Interviewer: The starting design is a nanobody against a GIY-YIG domain-containing protein from Bradyrhizobium.

Target: MRGEPKAVKAKFGQLIRSPMVQFPNAGERLDVPRLQGVYIIYDPKGRVAHVGRTVRGKRGLHQRLSNHMQGKSSFVAKALDGKGSVLRGRYKYRFIEIKGNRLRAFLEAFAIGQLCPDHIGDGALLSE

Nanobody: QVQLVESGGGLVQAGGSLTLSCVASGRTSSLFSMGWFRQAPGKEREFVAAIILVVGSTNYADSVKGRFTISRDDAKNTVYLQMNSLKPEETAVYYCAAAKPGYLRIEADNADYWGQGTQVTVSS

How does it sit?

Designer: All structures and changes in binding here are computed, not measured. Numbering runs sequentially along each chain, without an antibody scheme.

In CDR1, Phe32 rests against target Gln114 and Leu115. CDR2 also meets helical target residues: Ile52 touches Ile16, Val54 touches Phe12, Phe110 and Gln114, and Val55 touches Gly13. In CDR3, Pro101 lies against target Leu115 and Cys116, and Gly102 forms backbone-to-backbone hydrogen bonds with target Val48 and Leu115. Tyr103 covers the target's loop residues Gly46 and Arg47, Leu104 meets its Ile16, and Arg105 sits near its Arg94.

Interviewer: What happens with Pro101Val, Leu104Tyr and Arg105Lys in the binder?

Designer: Predicted binding is greatly reduced. No reliable pose emerges, so new contacts are unknown. Losing proline's rigidity beside target Leu115 or adding bulk beside Ile16 could be responsible.

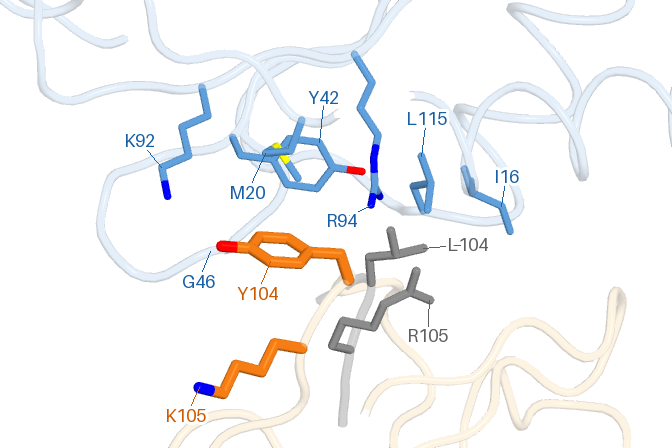
Leu104Tyr and Arg105Lys near target Ile16, Tyr42 and Arg94, with old side chains gray, new ones orange and target residues blue. The close-ups each come from a single predicted structure, whose polar contacts are dashed; a bond that most other predictions lack is treated as absent in the text.

Interviewer: And Pro101Val with Leu104Phe?

Designer: This is also a much poorer predicted binder than the start, with no dependable placement. Tyrosine's hydroxyl cannot explain both results, but the missing proline and an aromatic ring beside target Ile16 remain suspects.

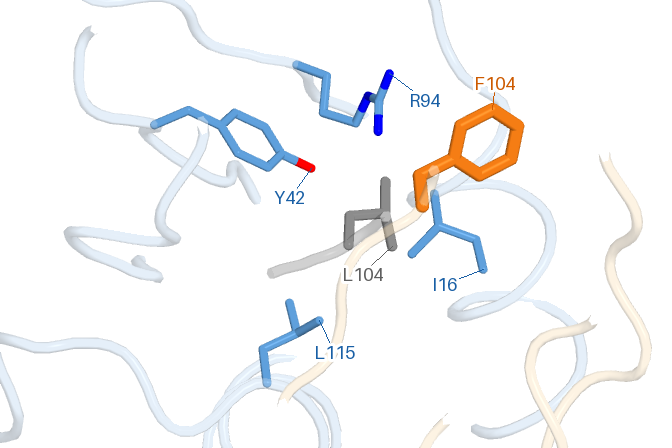
Leu104Phe, overlaid on the earlier pose, near target Ile16 and Tyr42.

Interviewer: What about Arg105Asn and Glu107Ser?

Designer: Predicted binding is improved, and this variant becomes the baseline. Neither new CDR3 residue holds a steady target contact, nor did Glu107. Removing a positive charge beside target Arg94 probably relieves repulsion, although the substitutions aren't separated.

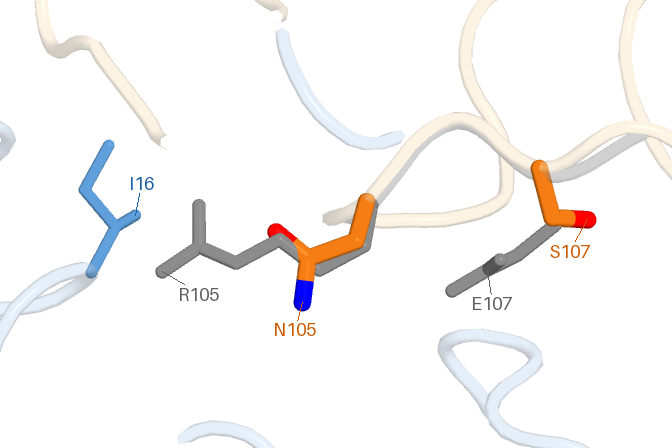
Arg105Asn and Glu107Ser, shown with target Ile16.

Interviewer: Val54Leu with Tyr103Arg?

Designer: That is a far poorer predicted binder than the baseline, and its position is uncertain. Leucine may fit badly where valine met target Phe12 and Gln114, while arginine replaces the ring against target Arg47 with a potentially repulsive charge.

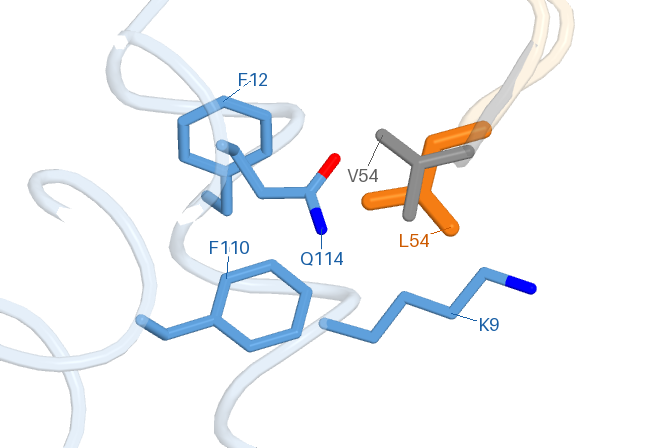
Val54Leu near target Phe12, Phe110 and Gln114.

Interviewer: How do Ile52Val, Ser57Val and Leu104Val fare?

Designer: They give a better predicted binder and all carry forward. In CDR2, Ser57 only grazed target Ile16 and Arg17; valine nestles against both and Gly13, plausibly burying more nonpolar surface. Val52 still meets target Ile16, and Val104 keeps the baseline's contacts with Ile16 and Tyr42. Binder Phe32 and Val55 also gain contact with target Phe12, so the benefit may be shared.

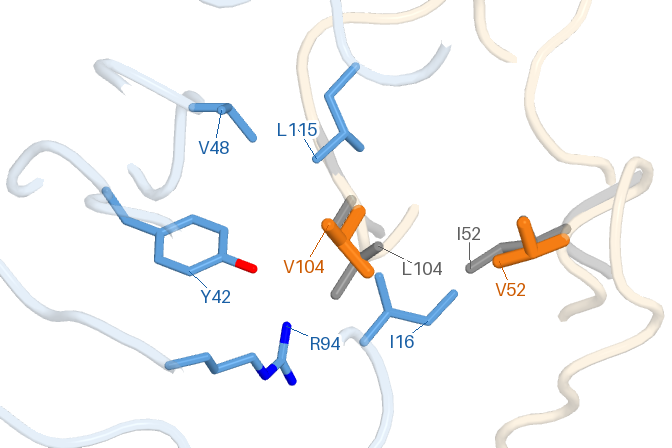
Leu104Val and Ile52Val near target Ile16 and Tyr42.

Interviewer: Next, Phe32Leu, Val57Phe and Tyr103Ser?

Designer: Predicted binding is sharply reduced, leaving no trustworthy pose. The binder gives up the ring against target Phe12, Gln114 and Leu115, and the ring over Gly46 and Arg47. Its new Phe57 may also crowd the target helix.

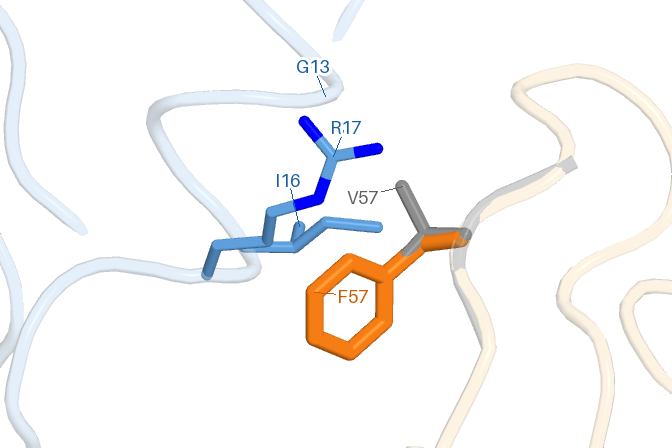
Val57Phe, overlaid on the earlier pose, beside target Gly13, Ile16 and Arg17.

Interviewer: What about Phe32Val, Val54Ile and Val57Ala?

Designer: The variant is a much poorer predicted binder, and its contacts are unresolved. Smaller side chains at 32 and 57 might leave gaps over target Phe12 and Ile16, while isoleucine adds bulk near target Gln114.

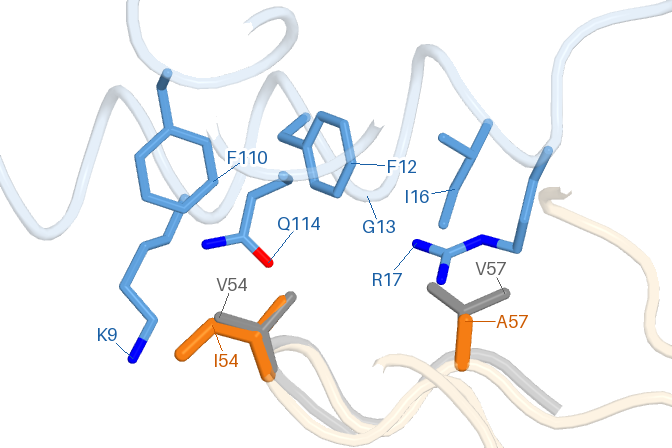
Val54Ile and Val57Ala near target Phe12, Ile16 and Gln114.

Interviewer: And Phe32Arg, Val57Ser and Gly102Phe?

Designer: Again predicted binding is greatly reduced, without a credible placement. Arginine brings charge to a largely nonpolar patch, and serine previously made little contact. Replacing glycine may disturb its backbone bonds to target Val48 and Leu115.

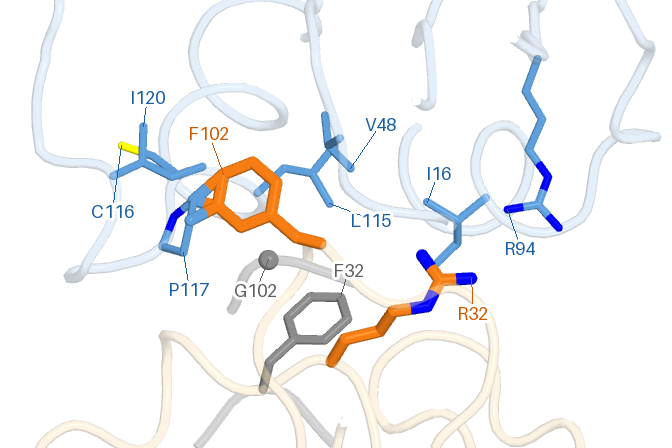
Gly102Phe and Phe32Arg near target Val48, Leu115 and Cys116.

Interviewer: What do Val54Ile, Val57Ile and Asn105Lys do?

Designer: Predicted binding is reduced. Ile54 keeps target Phe12 and Gln114 and adds packing and a backbone hydrogen bond with Lys9, while Ile57 keeps valine's partners. Those contacts don't explain the loss. Asn105 brushed target Arg94, whereas lysine has no lasting contact, so renewed charge repulsion is a possibility.

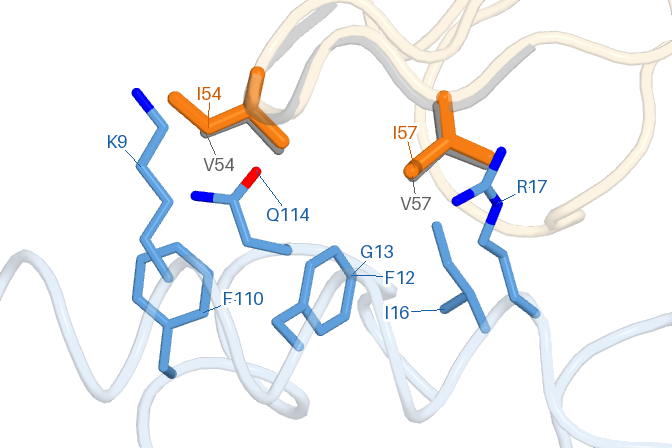
Val54Ile and Val57Ile near target Lys9, Phe12 and Ile16.

Interviewer: Val57Glu, Gly102Gln and Tyr103Asp?

Designer: Together they make a far poorer predicted binder with no settled pose. Acids might seem suited to target Arg17 and Arg47, but they replace side chains that lay against those residues, and burying charge is costly. Glutamine may also disrupt glycine's backbone pairing.

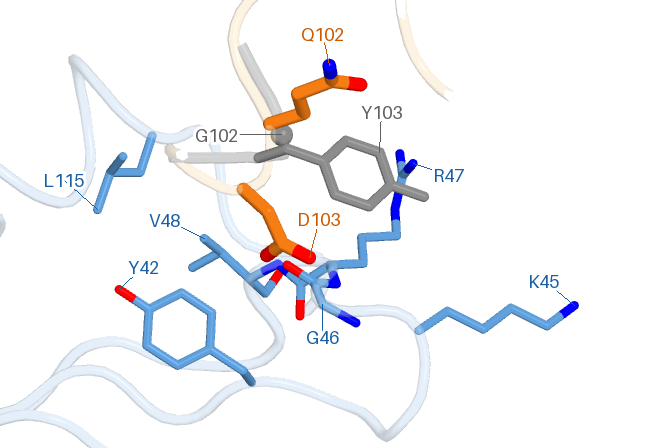
Tyr103Asp and Gly102Gln, overlaid on the earlier pose, near target Gly46, Arg47 and Val48.

Interviewer: How about Val54Ile, Val57Arg and Val104Tyr?

Designer: Predicted binding is strongly reduced, and the arrangement is unclear. Arg57 could repel target Arg17, and tyrosine may be too large where valine fitted against target Ile16 and Tyr42.

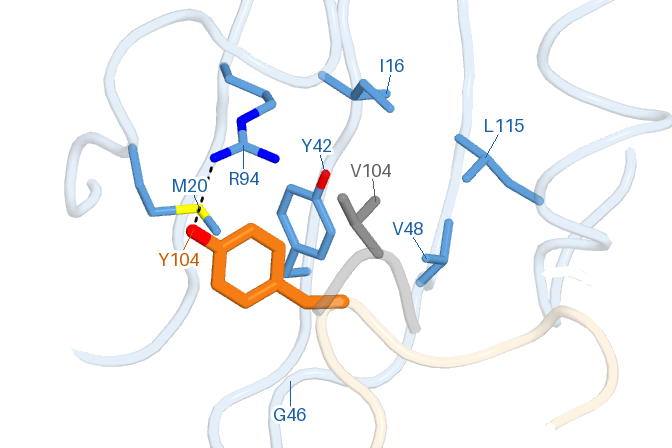
Val104Tyr near target Ile16, Tyr42 and Val48.

Interviewer: And Val52Ile, Asn105Glu and Ile106Leu?

Designer: This is a better predicted binder and the new baseline. Where asparagine hardly reached target Arg94, Glu105 forms a salt bridge, pairing opposite charges. That is the likeliest explanation, though it isn't isolated. Restored Ile52 touches target Ile16 as valine did, and position 106 has no consistent contact before or after.

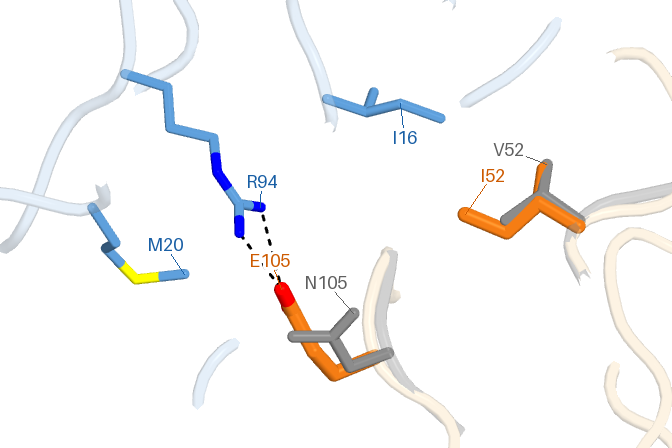
Val52Ile and Asn105Glu near target Ile16 and Arg94.

Interviewer: What comes of Val57Leu, Gly102Lys and Tyr103Asn?

Designer: A much poorer predicted binder, which cannot be placed reliably. Lysine may upset the backbone bonds to target Val48 and Leu115, asparagine offers Gly46 and Arg47 less surface than tyrosine, and leucine changes the shape facing target Ile16.

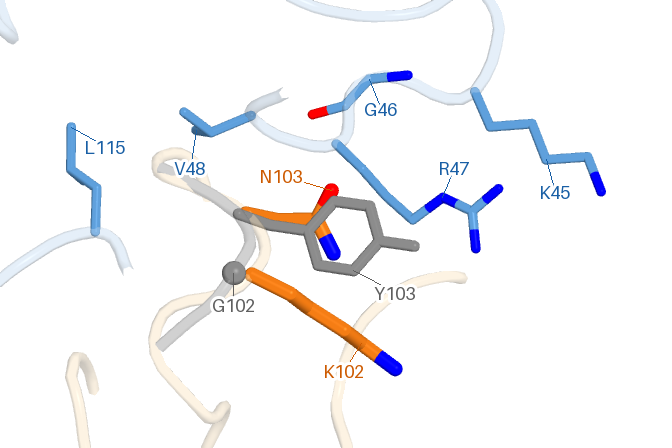
Gly102Lys and Tyr103Asn near target Gly46, Arg47 and Val48.

Interviewer: Phe32Ser, Ile52Val and Val54Ala?

Designer: Predicted binding is reduced. Ser32 loses target Phe12 and Leu115 and only skims Gln114. Ala54 keeps target Gln114 but loses Phe12, and binder Pro101 loses Leu115. Val52 still meets target Ile16, so thinner nonpolar packing around 32 and 54 is the probable cause.

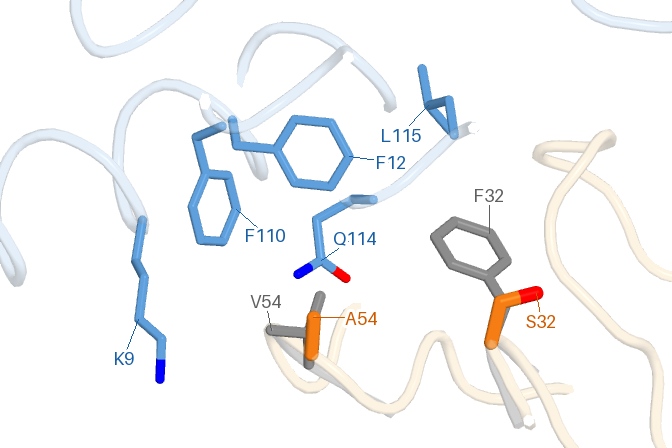
Val54Ala and Phe32Ser near target Phe12, Gln114 and Leu115.

Interviewer: What about Val54Ile with Pro101Leu?

Designer: Predicted binding is greatly reduced, with no convincing pose. An earlier variant accommodated Ile54 against target Phe12 and Gln114, so suspicion falls more on losing the proline against target Leu115 and Cys116, whose ring may shape CDR3.

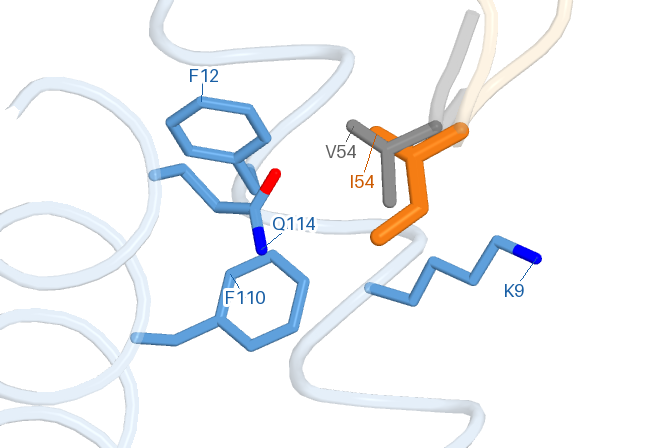
Val54Ile near target Lys9, Phe12 and Gln114.

Interviewer: Which design comes out best overall?

Designer: The baseline reached with Val52Ile, Asn105Glu and Ile106Leu, a far better predicted binder than the start. Its net substitutions are Ser57Val, Leu104Val, Arg105Glu, Ile106Leu and Glu107Ser.

Final sequence: QVQLVESGGGLVQAGGSLTLSCVASGRTSSLFSMGWFRQAPGKEREFVAAIILVVGVTNYADSVKGRFTISRDDAKNTVYLQMNSLKPEETAVYYCAAAKPGYVELSADNADYWGQGTQVTVSS

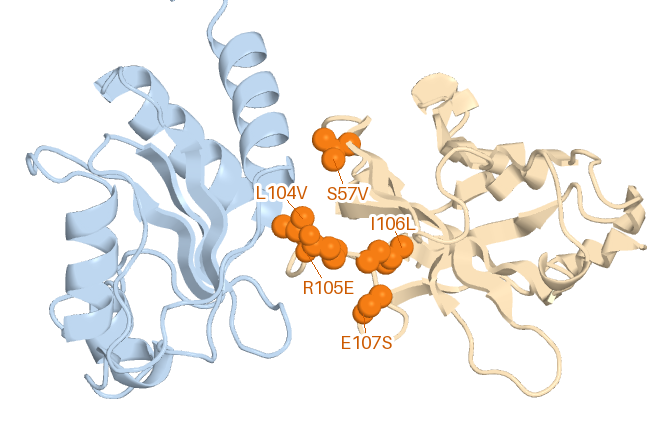
The final complex, with the target pale blue, the binder pale orange and side chains that differ from the start as orange spheres.

Interviewer: So what does this target want from a binder?

Designer: The predictions favor closely fitted nonpolar side chains on its helices: Phe32 and Val54 against target Phe12 and Gln114, and Val57, Val104 and isoleucine or valine at 52 around target Ile16. In CDR3, they favor keeping Pro101, Gly102 for backbone hydrogen bonding, and Tyr103 over target Gly46 and Arg47, with glutamate at 105 facing target Arg94.

They disfavor positive charge at binder position 105, aromatic rings at 104, bulky or charged residues at 57, shrinking 32, resizing 54, and replacing 101 through 103. Because substitutions always came in groups, each of these preferences is an inference.